# Mutating a nanobody against a Pseudomonas DUF2195 protein

The binder covers a patch of strands and neighboring loops on its target, a DUF2195 family protein from Pseudomonas. This surface mixes charged, polar and hydrophobic side chains.

Target sequence: MLRTRLLVCLCLLSPLACSAEDIRLDNELADCAAVRLAPLAVQGNLATVEGDVELSKPIGDCACFSALARYTSSVEVEGVEQVLQQGLVNLKTGGKKTLVLASDPALIQGETTILTLSCAPPL

Starting nanobody (VHH): DVQLVESGGGVVQPGGSLRLSCVASGYSVSNLEMGWYRQAPGKEREKVAHIYIGGATRYADSAKGRFTISRDESKNTVYLQMNSLRPEDTAAYYCRAENPVRRRRYWGQGTLVTVSS

A model of the two together, with the target as the first chain:
């Protein structure tokens, strides 16, 4: 099932280069928190992304249990979504947040990484 | 692997009710995070309801007070009870399971809900 964000990668010259650089954001908290992602970065052994979060209202107003959100980094392999990393991010305030997408950049080479932002489970 | 089969969709008039079922196999629903999502034509998929492993539930604003997610461990099934249905609830509804031990997410095939007079 292709998503509309697949077209963010302009595949003009080579079909093999289409998906290498993009992170597809699945923001389940968009009514409360807008997120703009910087390009993928490599820091030591980690693949990371910086998200700039702008809160329009607290995420509790999107039915979260607290100001904690959960992010999930995943890739689709053979029709199954495989989770590479999960973590918590404190959204009591907005601003820049660094998220770890993978413990090895090779795990996301040649794949579109799906970054899901959702409410953290209750404490 | 986990397999999910949705059922219970159909055509209903505004104000009506439907109960969707998502039968899981391959893993106990008590150890899965489960959710219902919907996608109307031309719109992005959205989460409608979620049930965490510990039983806490969460709903989109559009569903609050009208929809209830629940599970029945004896049938390994998660339900979405939909009441007071509106034309804007018309969509394909999908069940999703997330297995934190195996680090996998699984989707069902979807079931169509049409609300029209």
């Amino acid at each position: 099932m292709l998503r509309t964000r697949l077209l963010v990668c302009l595949c003009l010259l080579s079909p093999l280069a289409c998906s290498a650089e993009d992170i597809r954001l699945d923001n389940e908290l968009a009514d409360c928190a807008a997120v703009r992602l910087a390009p993928l970065a490599v820091q030591g052994n980690l693949a990371t992304v910086e998200g700039d979060v702008e809160l329009s209202k607290p995420i509790g107003d999107c039915a979260c249990f607290s100001a904690l959100a959960r992010y999930t980094s995943s890739v689709e392999v053979e029709g199954v979504e495989q989770v590479l990393q999960q973590g918590l991010v404190n959204l009591k305030t907005g601003g820049k947040k660094t998220l770890v997408l993978a413990s090895d950049p090779a795990l996301i080479q040649g794949e579109t990484t799906i970054l899901t932002l959702s409410c953290a489970p209750p404490l | 692997d986990v397999q999910l089969v949705e059922s219970g969709g159909g055509v209903v008039q505004p104000g009506g009710s439907l109960r969707l079922s998502c039968v899981a196999s391959g893993y106990s629903v008590s150890n899965l995070e489960m959710g219902w999502y919907r996608q109307a034509p031309g719109k992005e998929r959205e989460k409608v309801a979620h049930i965490y492993i510990g039983g806490a539930t969460r709903y989109a604003d559009s569903a609050k007070g009208r929809f209830t997610i629940s599970r029945d461990e004896s049938k390994n099934t998660v339900y979405l009870q939909m009441n007071s249905l509106r034309p804007e609830d018309t969509a394909a509804y999908y069940c999703r399971a997330e297995n934190p031990v195996r680090r996998r997410r699984y989707w069902g095939q979807g079931t169509l809900v049409t609300v029209s007079s």

Residues are numbered sequentially along each chain, not by an antibody scheme. Every structure here, and every gain, loss or neutral effect, is computed rather than measured. Each round mutates the incumbent, the best binder so far, and is compared with it.

## Round 1: E33W

Problem: True or false: E33W, in CDR1, is predicted to favor binding.

Solution: False; predicted binding is far worse, and the incumbent stays. Glu33 forms a salt bridge with target Arg70, whereas the tryptophan variant cannot be placed reliably. Replacing a complementary charge with a bulky ring probably explains the loss.

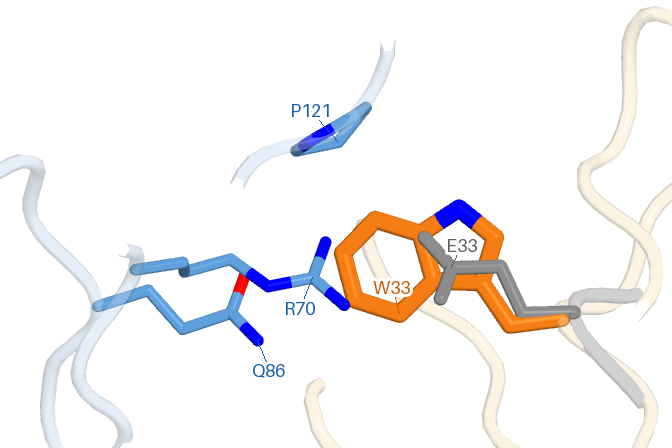
E33W laid onto the earlier pose near target Arg70, Gln86 and Pro121, with the old side chain gray, the new one orange and target residues blue. These views use one predicted model apiece and draw its polar contacts as dashes; the text goes by what most predictions agree on, which may be fewer bonds.

## Round 2: Y52R+R105E

Problem: Is modelled complex formation favored or disfavored by Y52R+R105E?

Solution: Strongly disfavored, so both are discarded. In CDR2, Tyr52 rests against target Phe65, Pro121 and Pro122. In CDR3, Arg105 lies against target Thr72, hydrogen-bonds to Thr116, and holds Glu81 by a salt bridge and a backbone hydrogen bond. The pose changes, and neither replacement keeps a consistent contact. Charge beside a hydrophobic patch and acid beside acid are both plausible causes.

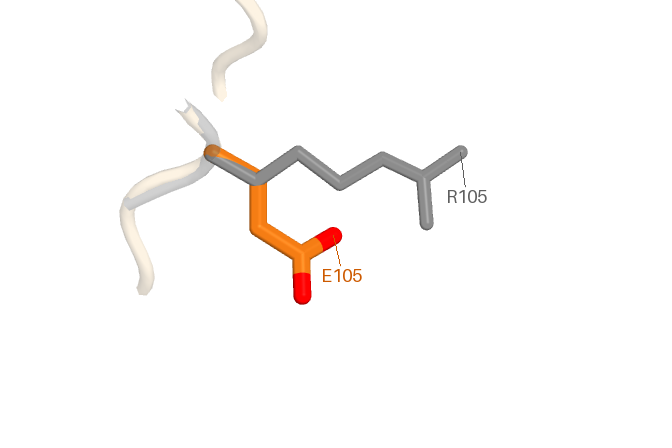
R105E, with the old binder laid onto the new pose and no target residue close enough to draw.

## Round 3: R103L+R105L

Problem: In your opinion, does R103L+R105L push predicted affinity up or down?

Solution: Down, and the incumbent stays. In CDR3, Leu103 keeps the backbone pairing with target Val83 but loses arginine's hydrogen bond to the Leu84 backbone. Leu105 keeps its backbone bond to target Glu81 and touches Val83, but gives up the salt bridge and the Thr116 bond. Nonpolar contact seems a poor substitute for these polar interactions.

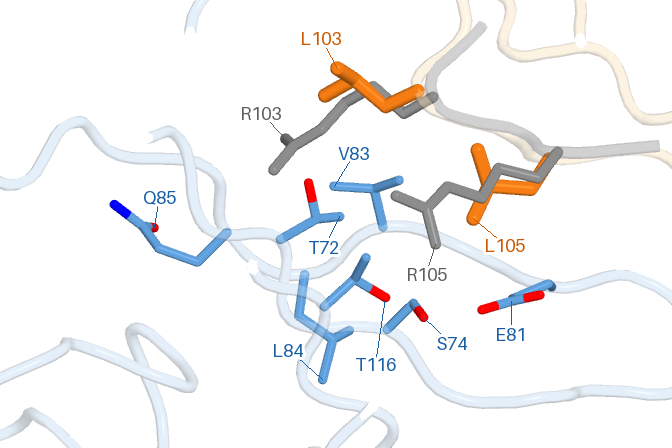
R103L+R105L beside target Glu81, Val83, Leu84 and Thr116.

## Round 4: R103L+R104K

Problem: Predict the consequence of R103L+R104K for target engagement.

Solution: Probably stronger engagement; this pair enters the incumbent. Leu103 again trades away the bond to target Leu84 and keeps the Val83 pairing, now adding a backbone hydrogen bond to Gln82. Lys104 lies against target Val80 and Gln82, as arginine does. Neither mutation can be credited alone, but the result suggests that R105L is the liability in round 3.

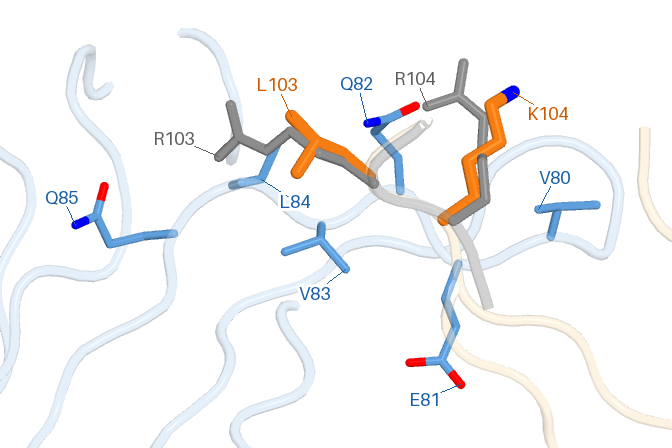
R103L+R104K along target Val80, Gln82, Val83 and Leu84.

## Round 5: Y52L

Problem: True or false: Y52L is expected to favor binding.

Solution: False; expected binding falls sharply, and Tyr52 stays. The leucine variant has no dependable placement. Target Phe65, Pro121 and Pro122 probably need more than hydrophobicity, since phenylalanine and proline rings stack well against a flat aromatic face.

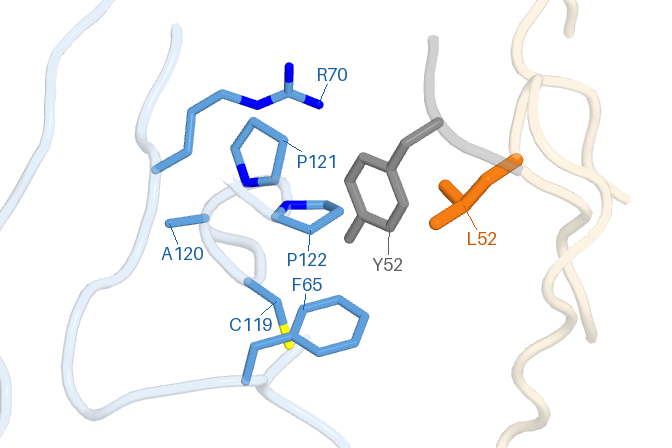
Y52L near target Phe65, Pro121 and Pro122.

## Round 6: Y52W

Problem: Does Y52W favor or disfavor the modelled complex?

Solution: It favors it, and Trp52 joins the incumbent. Like tyrosine, tryptophan nestles against target Phe65, Pro121 and Pro122. With the partners unchanged, its broader ring plausibly covers them better.

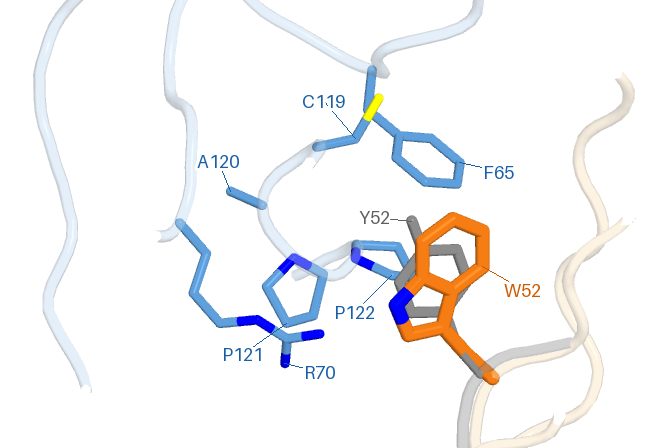
Y52W beside target Phe65, Pro121 and Pro122.

## Round 7: Y59A+R105D

Problem: Would you expect Y59A+R105D to raise or lower affinity?

Solution: Predicted affinity drops steeply, so neither is kept. The variant's position on the target is uncertain. Tyr59, in CDR2, only grazes target Ala63, while Arg105 bonds to target Glu81 and Thr116. Aspartate repelling Glu81 is the likelier cause, though the pair does not isolate it.

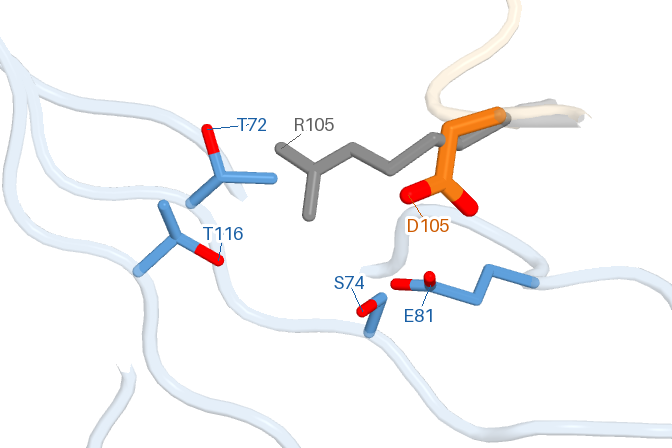
R105D laid onto the earlier pose near target Thr72, Glu81 and Thr116.

## Round 8: Y59W

Problem: Predict how Y59W affects target engagement.

Solution: Probably no change, and the incumbent stays. Tryptophan, like tyrosine, just brushes target Ala63. A larger ring apparently has little to reach from this peripheral position.

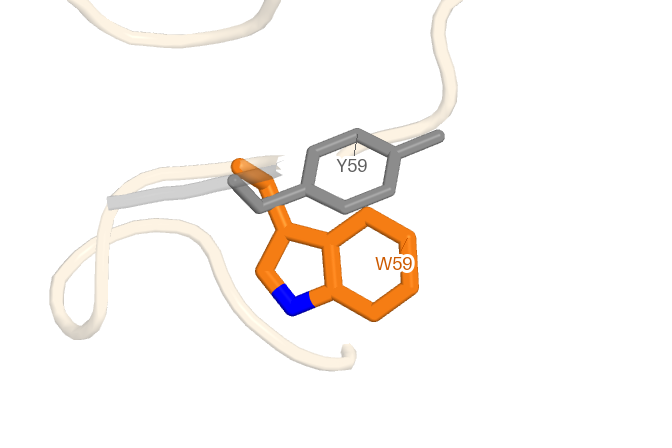
Y59W, with no target residue close enough to draw.

## Round 9: R58K

Problem: True or false: R58K, in CDR2, would favor binding in the model.

Solution: False; modelled binding is much weaker, and Arg58 stays. Arginine hydrogen-bonds to the backbone of target Ala63 and lies against Ala63 and Phe65. Lysine touches target Ala63 and Cys119 but loses the bond and Phe65, while binder Tyr37 loses its packing with target Glu28. Charge is conserved, so arginine's flat, hydrogen-bonding guanidinium group seems to matter.

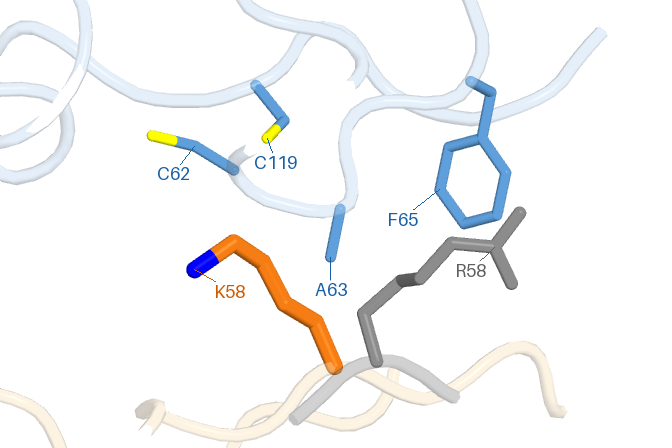
R58K among target Cys62, Ala63, Phe65 and Cys119.

## Round 10: Y59F+E98V

Problem: Is complex formation predicted to be favored or disfavored by Y59F+E98V?

Solution: Heavily disfavored; both are dropped. No trustworthy pose emerges. Tyr59 scarcely meets target Ala63, whereas Glu98, in CDR3, hydrogen-bonds to target Gln86. Valine can offer neither that bond nor a negative charge near target Arg70, making E98V the stronger suspect, although it is not tested alone.

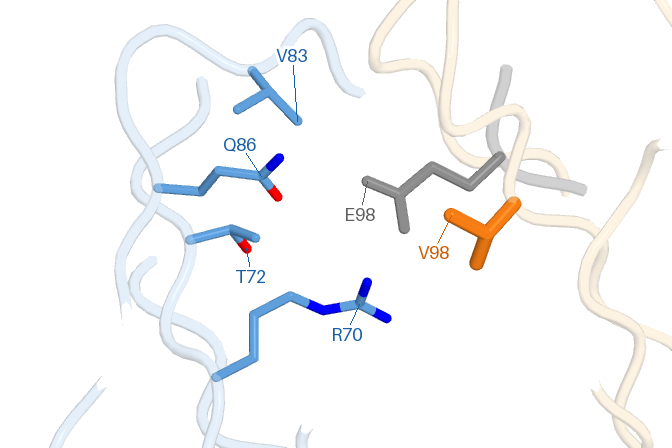
E98V near target Arg70, Thr72, Val83 and Gln86.

## Round 11: W52F

Problem: Which way do you think W52F moves predicted affinity?

Solution: Down, so Trp52 remains. Phenylalanine still meets target Phe65, Pro121 and Pro122, but presumably covers them less fully. Together with the tyrosine and leucine results, this suggests that the patch prefers a large aromatic ring.

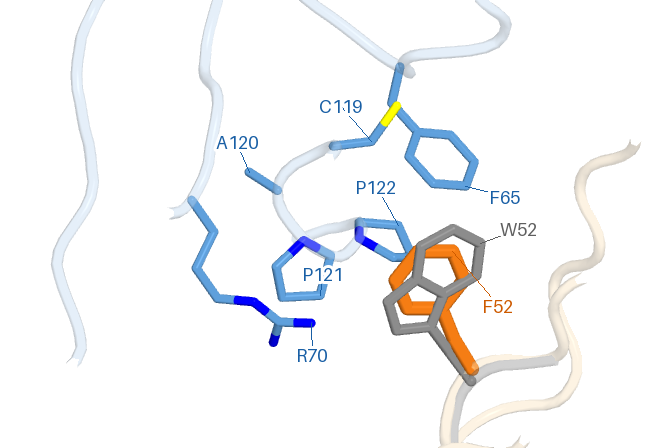
W52F beside target Phe65, Pro121 and Pro122.

## Round 12: P100W

Problem: Predict what P100W, in CDR3, does to target engagement.

Solution: Engagement is probably stronger, and Trp100 is carried forward. Proline makes no lasting contact, whereas tryptophan settles against target Arg70, Thr72, Val83 and Gln86. Covering this unused surface apparently outweighs the loss of the hydrogen bond between binder Glu98 and target Gln86.

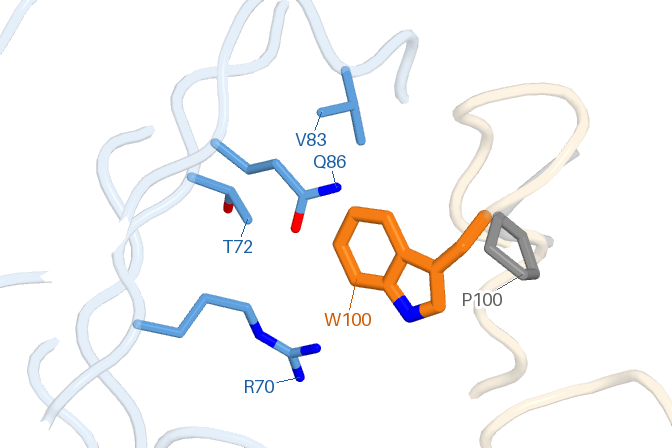
P100W with target Arg70, Thr72, Val83 and Gln86.

## Round 13: R96Y

Problem: True or false: R96Y, in CDR3, is predicted to favor binding.

Solution: False; predicted binding is far poorer, and Arg96 stays. Its salt bridge with target Glu28 disappears, and tyrosine finds no stable partner. Binder Lys47 gains packing with Glu28 as Tyr37 loses it, and binder Arg58 shifts from target Phe65 and the Ala63 backbone to Cys119 and the Cys62 backbone. The salt bridge may help position the wider interface.

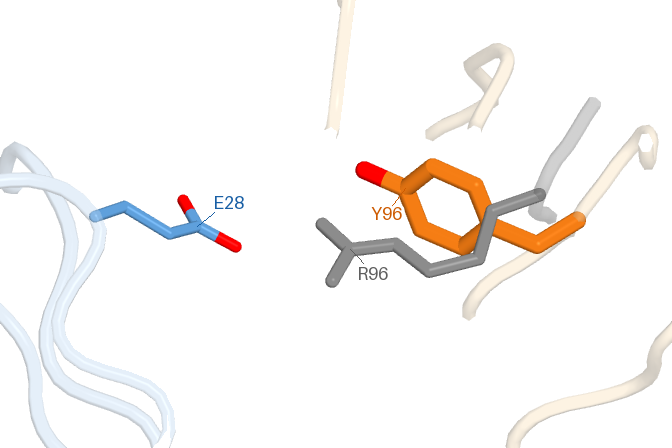
R96Y near target Glu28.

## Round 14: L103F+Y106V

Problem: Does the model favor or disfavor complex formation with L103F+Y106V?

Solution: It strongly disfavors it, leaving the incumbent unchanged. Phe103 keeps the backbone pairing with target Val83 but loses the Gln82 bond. In the same loop, Val106 fails to maintain tyrosine's contact with target Val80, and framework Trp107 loses its hydrogen bond to target Glu81. Either mutation could be loosening CDR3 from this strand.

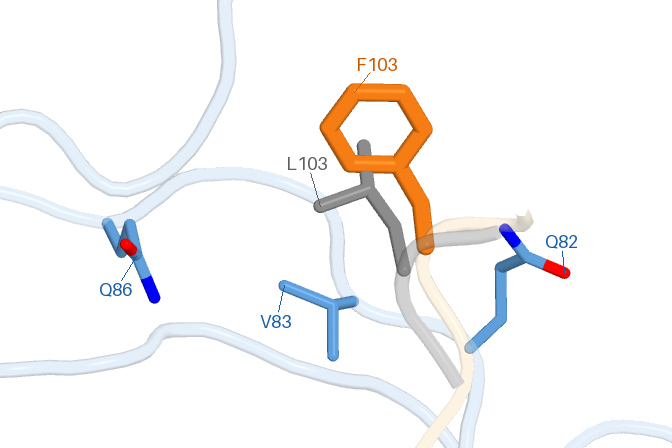
The L103F site beside target Gln82, Val83 and Gln86.

## Round 15: W100Y+K104A

Problem: What is your view: does W100Y+K104A send predicted affinity up or down?

Solution: Far down, and neither is retained. Tyr100 hydrogen-bonds to target Arg70 and touches Gln86, but lacks tryptophan's contacts with Thr72 and Val83. Lys104 leans on target Val80, whereas alanine only skims Val80, Glu81 and Val83. Hydrogen bonds from binder Leu103 to target Gln82 and from binder Arg105 to target Thr72 also vanish. Both smaller side chains may contribute by covering less surface.

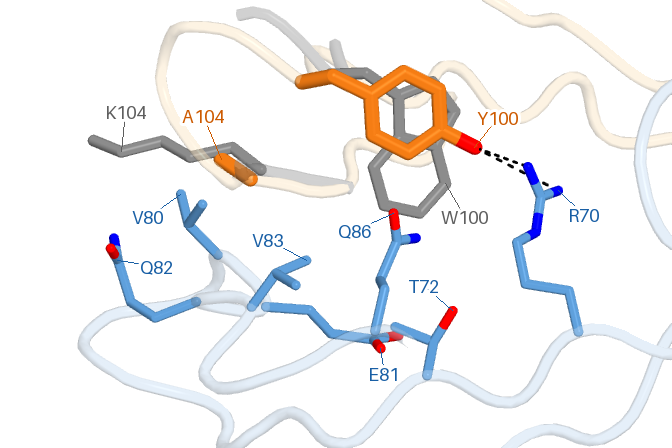
W100Y+K104A near target Arg70, Thr72, Val80, Val83 and Gln86.

## Round 16: R96D

Problem: Predict the effect of R96D on target engagement.

Solution: Probably much weaker engagement, so the incumbent stays. Aspartate forfeits the salt bridge with target Glu28 and makes no consistent contact. Binder Tyr37 and Arg58 shift as in round 13, and Leu103 gains packing with target Val83. Because neutral tyrosine also fares badly, losing arginine probably matters beyond any charge repulsion.

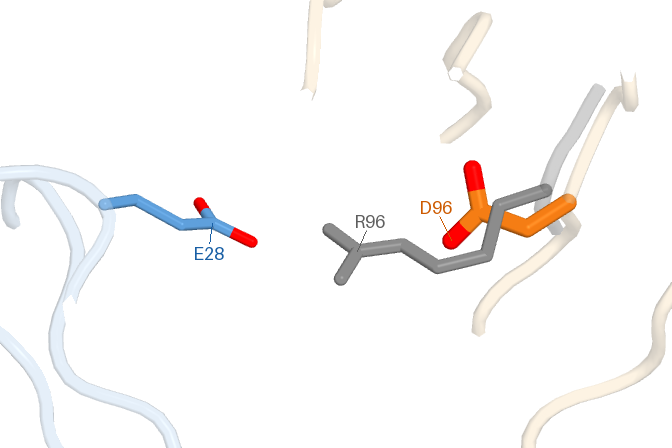
R96D near target Glu28.

## The resulting design

The best design carries Y52W+P100W+R103L+R104K. It is predicted to bind far better than the starting nanobody, with a confidently modelled interface.

Final sequence: DVQLVESGGGVVQPGGSLRLSCVASGYSVSNLEMGWYRQAPGKEREKVAHIWIGGATRYADSAKGRFTISRDESKNTVYLQMNSLRPEDTAAYYCRAENWVRLKRYWGQGTLVTVSS

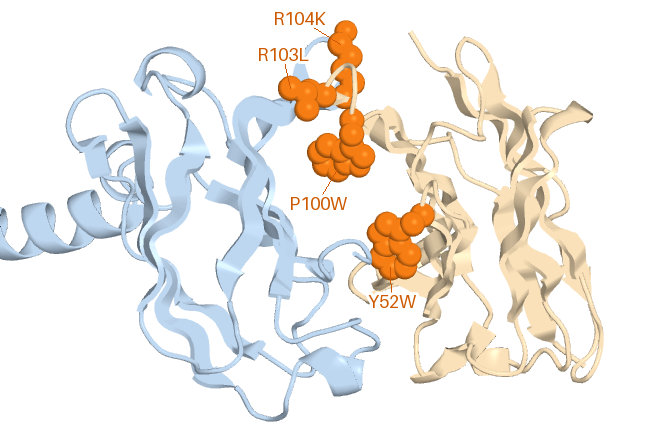
The whole final complex, with the target pale blue, the binder pale orange and the side chains that differ from the start as orange spheres.

## What this target wants from a binder

The predictions favor large aromatic rings at two binder positions: Trp52 against target Phe65, Pro121 and Pro122, and Trp100 over target Arg70, Thr72, Val83 and Gln86.

They also favor complementary charges. Binder Glu33 and Glu98 pair with target Arg70 in the final model, while Arg96 and framework Lys47 pair with target Glu28. Position 58 prefers arginine to lysine for meeting the target's Ala63 backbone and Phe65.

CDR3 should keep its backbone pairing with target Glu81 and Val83, with Arg105 supplying a salt bridge to Glu81 and with Lys104 and Tyr106 covering Val80. Leucine suits binder position 103 in combination with Lys104, although the evidence along this stretch comes from paired mutations.

The predictions argue against shrinking the ring at binder position 52, removing the charge at 33 or 96, and placing acids opposite target Glu28 or Glu81. A larger ring at peripheral position 59 offers no expected gain.